# Redesigning a minibinder against a cyanobacterial antidote protein

The binder covers a largely helical surface of the addiction module antidote protein from Cyanophyceae, where tyrosine, alanine and methionine side chains form a nonpolar patch with a mostly acidic rim. All structures and changes in binding described here come from computation, not experiment.

Target sequence: MPTESYDDILVEELCDVEVAADYLSAAIEGGNVAEFLMALRYVADAHGGVGILAEITDLNRQSLYKMLSEHGNPTLINLIAVLKSVGLTLTVKPIESNAA

Starting 70-residue binder: MDEAEKELEEKFDKLSSYLSEEDRKKFKKGFKDLSEDDKMQVLIELRLALKRGDPKEGVDKVELIFKAAR

Predicted structure:
């Protein structure tokens, strides 16, 4: 019996840039870079995969795979480029005390 | 058990407190056996559901994660 996996459902939802933005924001709010990088890999998969994003950003494919890996440490410039390639931007907001 | 995995379990304990006792107990029992990636997905979904004020969405997503992990 076919059942939709969580990964399939997630990738489909992340095609919506508003959903992707919320997902990445929830990941970074946990304070764990590995969570954010994992979330970014899923967003990348929804938007054509790492190979396609490497072509759009003109980044080295191996460098892109490495920076999105579990132990990755993307430069701010490359992170911005990847986010832009999927229709996202970085913004900084004050921490909201009533959201805690 | 490594330090990263312990940190994820501690985050789960804090974050899951908004769930019903039934759901929290059910998910806590299985959380230790999830892969690191699946643990992180659970945390992200619980945070997202909390931000949206929709704990039912969080529960549904977490159940899907556990179902896939089997």
């Amino acid at each position: 019996m076919p059942t939709e996996s969580y990964d399939d459902i997630l990738v489909e939802e992340l095609c919506d840039v508003e959903v992707a933005a919320d997902y990445l924001s929830a990941a970074i709010e946990g304070g764990n870079v590995a969570e954010f990088l994992m979330a970014l890999r899923y967003v990348a998969d929804a938007h054509g995969g790492v190979g396609i994003l490497a072509e759009i950003t003109d980044l080295n494919r191996q460098s892109l795979y490495k920076m999105l890996s579990e132990h990755g440490n993307p430069t701010l410039i490359n992170l911005i480029a990847v986010l832009k390639s999927v229709g996202l931007t970085l913004t900084v907001k004050p921490i909201e005390s009533n959201a805690a | 058990m490594d330090e990263a995995e312990k940190e994820l379990e501690e985050k789960f304990d804090k974050l899951s407190s908004y769930l019903s006792e039934e759901d929290r107990k059910k998910f806590k029992k299985g959380f230790k056996d999830l892969s690191e990636d699946d643990k992180m997905q659970v945390l992200i979904e619980l945070r997202l559901a909390l931000k949206r004020g929709d704990p039912k969405e969080g529960v549904d997503k977490v159940e899907l994660i556990f179902k896939a992990a089997r």

The binder lays helix 3 across the patch, while helix 4 covers target Tyr6. Each variant is made from, and compared with, the working design, the best so far.

## K11G/R47E

Binder Lys11 hydrogen-bonds to the target's Gly30 backbone; Arg47 bonds to the Ala26 backbone, touches Gly30 and pairs with Glu35. Predicted binding is far weaker, and no reliable pose emerges. Placing a carboxylate near target Glu35 plausibly contributes.

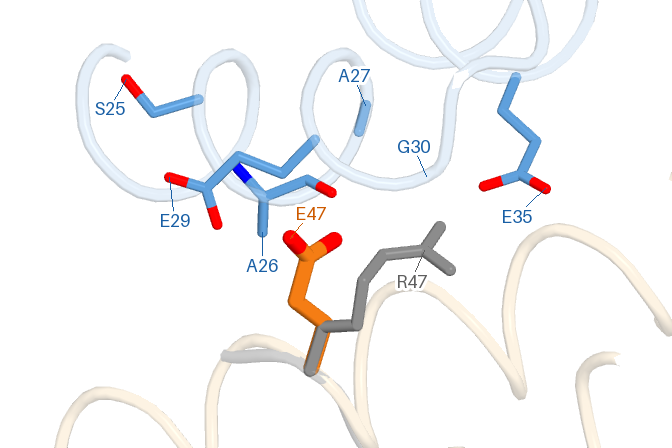
R47E laid onto the earlier pose, with the old side chain gray, the new one orange and target residues, including Ala26 and Glu35, blue. The close-ups each come from a single predicted structure, whose polar contacts are dashed; the description keeps to bonds found in a majority of the models.

## Q41I/I44H

Binder Gln41 touches target Tyr6 and Met38 and hydrogen-bonds to Tyr42, while Ile44 rests on Tyr23 and Ala27. Predicted affinity falls sharply. The complex cannot be modelled confidently, but losing a hydrogen bond and burying a polar ring could both be costly.

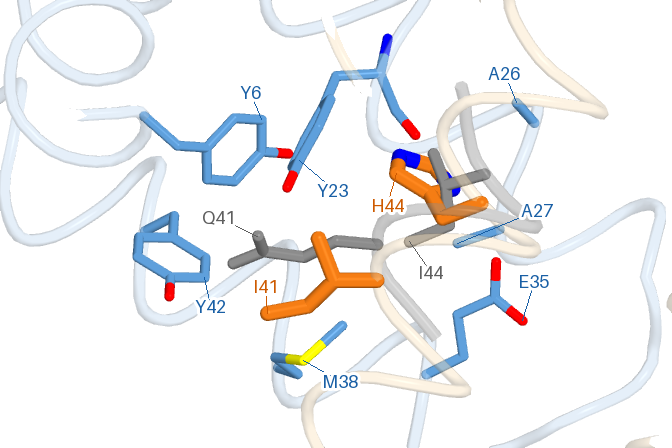
Q41I/I44H beside target Tyr6, Tyr23, Ala27 and Tyr42.

## I44F/R47G

These swaps replace the binder's contact with target Tyr23 and Ala27 and its salt bridge to Glu35. They are predicted to be very damaging. With no dependable pose, crowding by phenylalanine and loss of arginine's bonds remain conjectures.

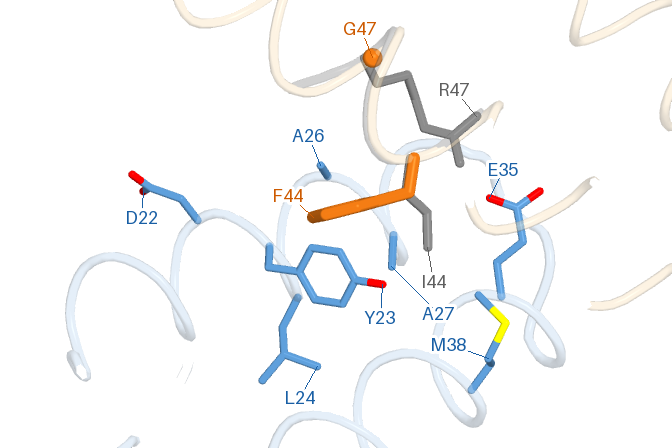
I44F/R47G laid onto the earlier pose, near target Tyr23, Ala27 and Glu35.

## Q41N/R70Q

Binder Gln41 lies among target Tyr6, Met38 and Tyr42; the terminal Arg70 has no lasting contact. Predicted binding improves, and this becomes the working design. Asn41 still touches Tyr6 and Met38 but hydrogen-bonds to target Tyr23, and binder Arg47 settles against Ala26. The shorter amide may fit better, although neither swap is tested alone.

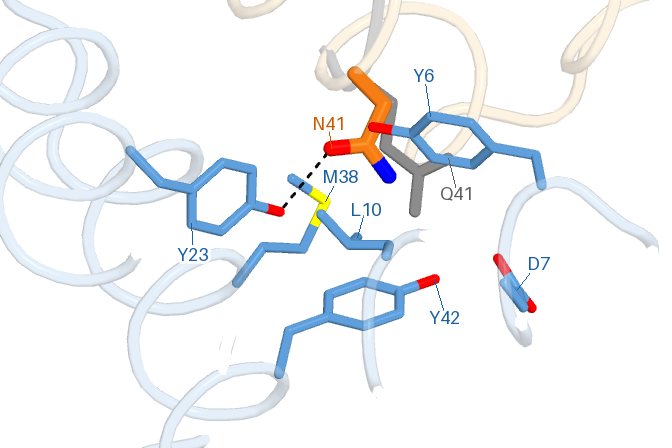
Q41N among target Tyr6, Tyr23, Met38 and Tyr42.

## K61R

In binder helix 4, Lys61 forms a salt bridge with target Glu13. Predicted affinity rises, and the swap is kept. Arg61 makes the same bridge, so the contacts do not explain the gain; its broader charged group may pair more favorably.

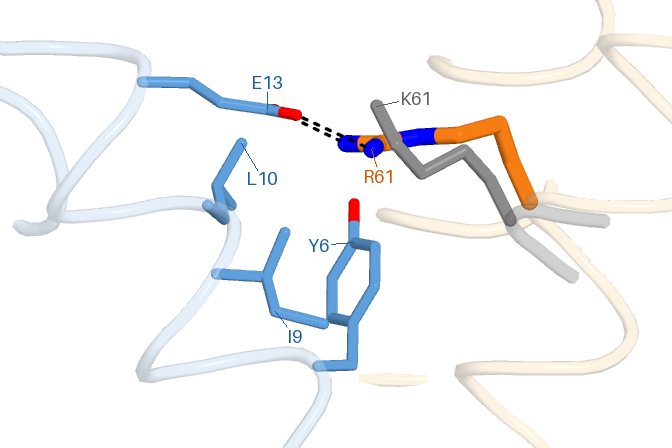
K61R near target Ile9, Leu10 and Glu13.

## R47Q

Binder Arg47 engages target Ala26, Gly30 and Glu35. With glutamine, predicted binding is greatly reduced. Gln47 touches Ala26 and hydrogen-bonds to target Glu29, but lacks the backbone bond and salt bridge, suggesting that polarity cannot substitute for arginine's reach and charge.

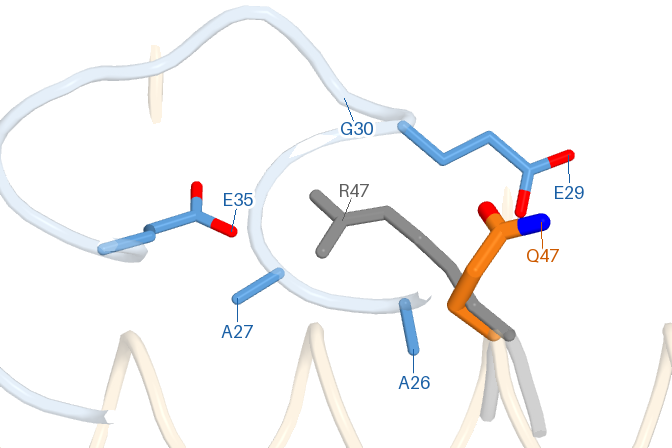
R47Q beside target Ala26, Glu29 and Glu35.

## L48F/K67F

Binder Leu48 sits against target Asp22 and Ala26, and Lys67 grazes Thr3. The variant is far inferior by the score. Phe48 meets target Val19, Asp22 and Tyr23, Phe67 finds no stable partner, and binder Asn41 loses its hydrogen bond. The larger ring at 48 may disturb the fit around Tyr23.

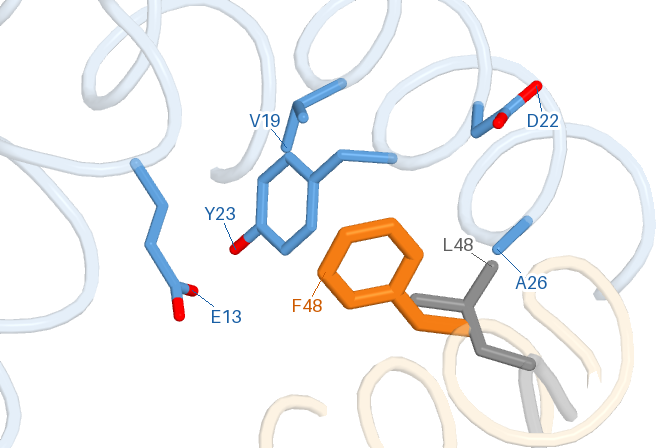
L48F near target Val19, Asp22, Tyr23 and Ala26.

## D37L/K51N

In the working design, Asp37 touches target Met38 and pairs with Arg41, while binder Lys51 pairs with Glu29. Predicted binding is weaker. Leu37 retains the Met38 contact and Asn51 hydrogen-bonds to Glu29, so the cost probably lies in the salt bridges lost at opposite ends of helix 3.

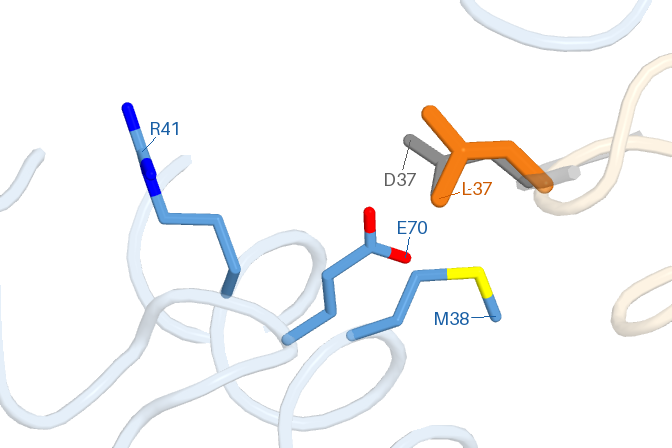
D37L beside target Met38 and Arg41.

## I44F/R47T

Binder Ile44 covers target Tyr23 and Ala27, one turn from Arg47, which holds Ala26 and Glu35. Predicted affinity drops steeply. The binder shifts, bringing Phe44 against target Leu10, Val19, Asp22 and Tyr23 and leaving Thr47 without a steady contact. Added bulk and a missing anchor may together displace the helix.

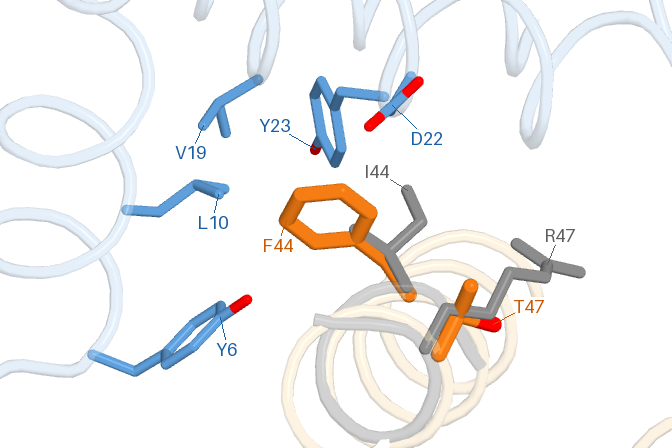
I44F/R47T with the old binder laid onto the new pose, near target Leu10, Val19 and Tyr23.

## N41S/E45S

Binder Asn41 contacts target Tyr6, Tyr23 and Met38, and Glu45 both touches and hydrogen-bonds to Tyr6. The pair of swaps is predicted to be highly damaging. Both serines only brush the target, apparently too short to preserve the packing and hydrogen bonds.

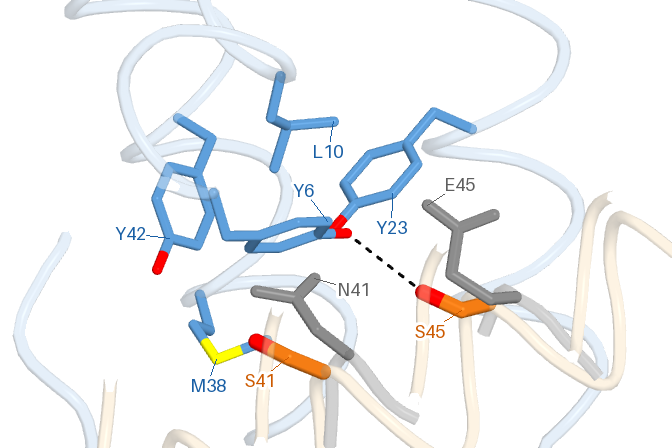
N41S/E45S near target Tyr6, Tyr23 and Met38.

## L8Q/A68L

Leu8, in binder helix 1, skims target Asn32 and Glu35; Ala68, in helix 4, touches Ser5. Predicted binding is much weaker. Gln8 makes no lasting contact, Leu68 reaches target Ser5 and Tyr6, and binder Asp37 loses its bridge to Arg41. Leucine may crowd this edge, or glutamine may unsettle the binder's fold.

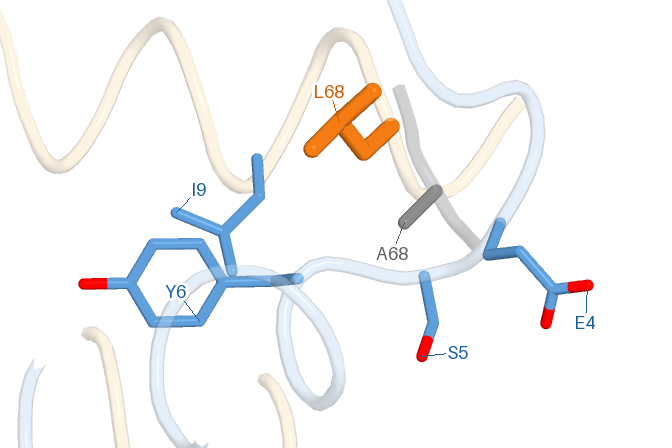
A68L beside target Ser5 and Tyr6.

## L8F/A68S

The swaps again replace binder Leu8, near target Asn32 and Glu35, and Ala68, against Ser5. The variant is superior by the score and becomes the working design. Ser68 adds a hydrogen bond to the target's Tyr6 backbone, Phe8 has no steady contact, and binder Lys11 loses its bond to Gly30. The new bond is a plausible cause, though Phe8 may contribute indirectly.

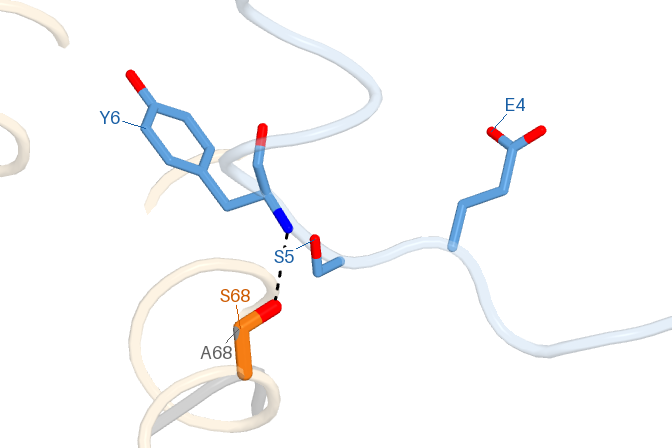
A68S beside target Glu4, Ser5 and Tyr6.

## L48K

Binder Leu48 rests on target Asp22 and Ala26. Lysine greatly reduces predicted binding. The binder adopts another pose, with Lys48 touching target Cys15 and bonding to the Ala46 backbone. Despite the nearby acid, the original site seems to need compact nonpolar packing.

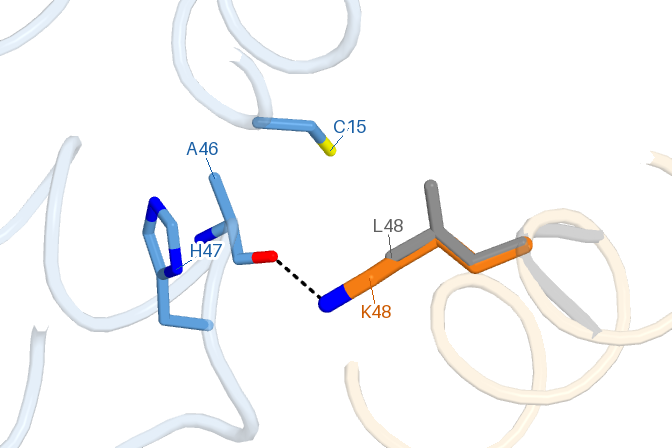
L48K with the old binder laid onto the new pose, near target Cys15 and Ala46.

## D37E/R47L

Binder Asp37 and Arg47 form salt bridges with target Arg41 and Glu35, respectively. Predicted affinity falls a long way. Glu37 instead hydrogen-bonds to target Tyr42, and Leu47 lies against Ala26 and Glu29. These contacts presumably cannot repay the loss of both bridges and arginine's backbone bond.

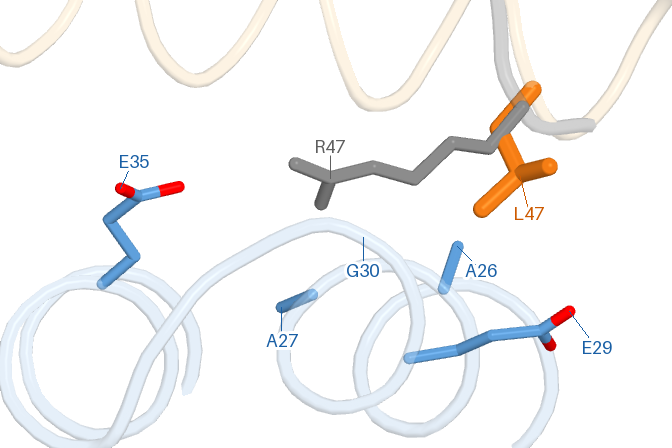
R47L near target Ala26, Glu29 and Glu35.

## D37Q/I65K

Binder Asp37 meets target Met38 and Arg41, while Ile65 covers Tyr6. By the score, this variant is far inferior. Gln37 and Lys65 keep the packing contacts, but the Arg41 bridge disappears, as does binder Asn41's bond to Tyr23. Either removing charge at 37 or adding it beside the Tyr6 ring could be responsible.

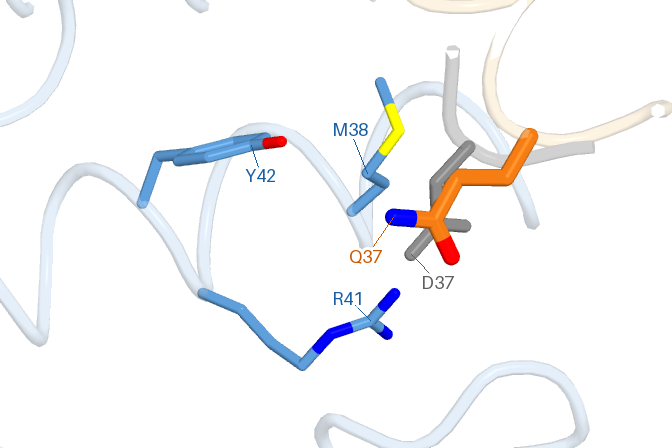
D37Q beside target Met38, Arg41 and Tyr42.

## I44A/K51S

Binder Ile44 fills the space over target Tyr23 and Ala27, and Lys51 pairs with Glu29. Predicted binding is severely reduced. Ala44 scarcely reaches target Tyr23 and Ala26, Ser51 is disengaged, and packing around Met38 thins. Shortening both side chains probably loosens the helix's seating.

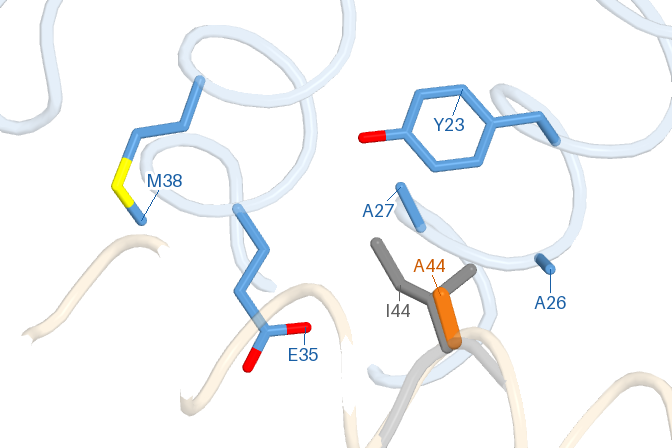
I44A near target Tyr23, Ala26 and Ala27.

## I65V

Binder Ile65 leans on target Tyr6. Predicted binding is essentially unchanged, and the working design keeps isoleucine. Val65 maintains the contact, suggesting that the extra carbon is dispensable.

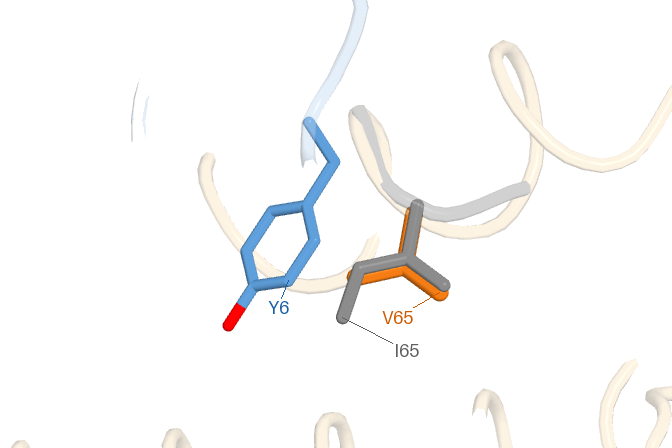
I65V beside target Tyr6.

## N41K

Binder Asn41 touches target Tyr6 and Met38 and hydrogen-bonds to Tyr23. Lysine is predicted to be tolerated, without a clear gain, so asparagine stays. Lys41 keeps the packing, bonds to target Tyr42 and pairs with Asp7, which may offset the lost Tyr23 bond.

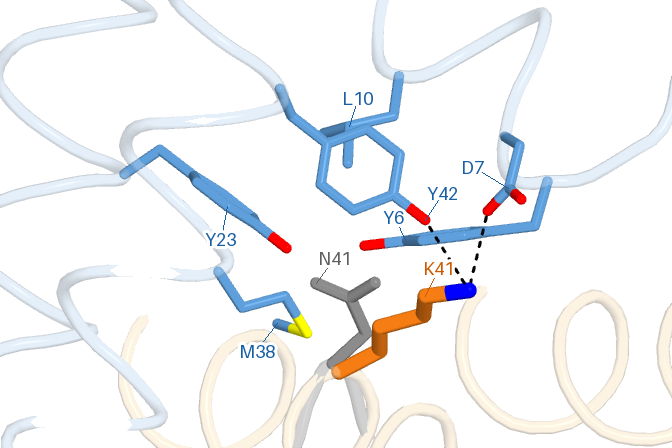
N41K among target Tyr6, Asp7, Tyr23 and Tyr42.

## The resulting design and the target's preferences

The best design carries L8F/Q41N/K61R/A68S/R70Q. Its predicted binding is far stronger than that of the starting binder, and its interface is modelled with confidence.

Final sequence: MDEAEKEFEEKFDKLSSYLSEEDRKKFKKGFKDLSEDDKMNVLIELRLALKRGDPKEGVDRVELIFKSAQ

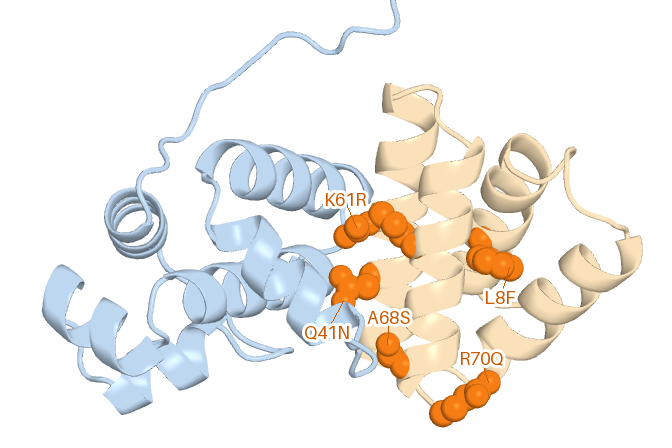
The final complex, with the target pale blue, the binder pale orange and side chains that differ from the start as orange spheres.

The predictions favor a binder whose helix 3 has a nonpolar center flanked by complementary charges. Met40, Ile44 and Leu48 form that center. Medium-sized aliphatic side chains appear best at 44 and 48, although 44 changes only in pairs and Met40 is untested. Arg47 is the clearest polar anchor, holding target Glu35 and the Ala26 backbone. Binder Asp37, Lys51, Arg52 and Arg61 meet target Arg41, Glu29, Asp22 and Glu13, respectively, with arginine preferred to lysine at 61.

Around target Tyr6, the predictions favor a hydrogen-bonding side chain with enough reach at binder position 41, such as asparagine or lysine, and isoleucine or valine at 65. Paired swaps more tentatively support glutamate at 45 and serine at 68. They argue against replacing Arg47, putting rings or charge in the nonpolar center, trimming contact residues out of reach, and neutralizing the flanking salt bridges.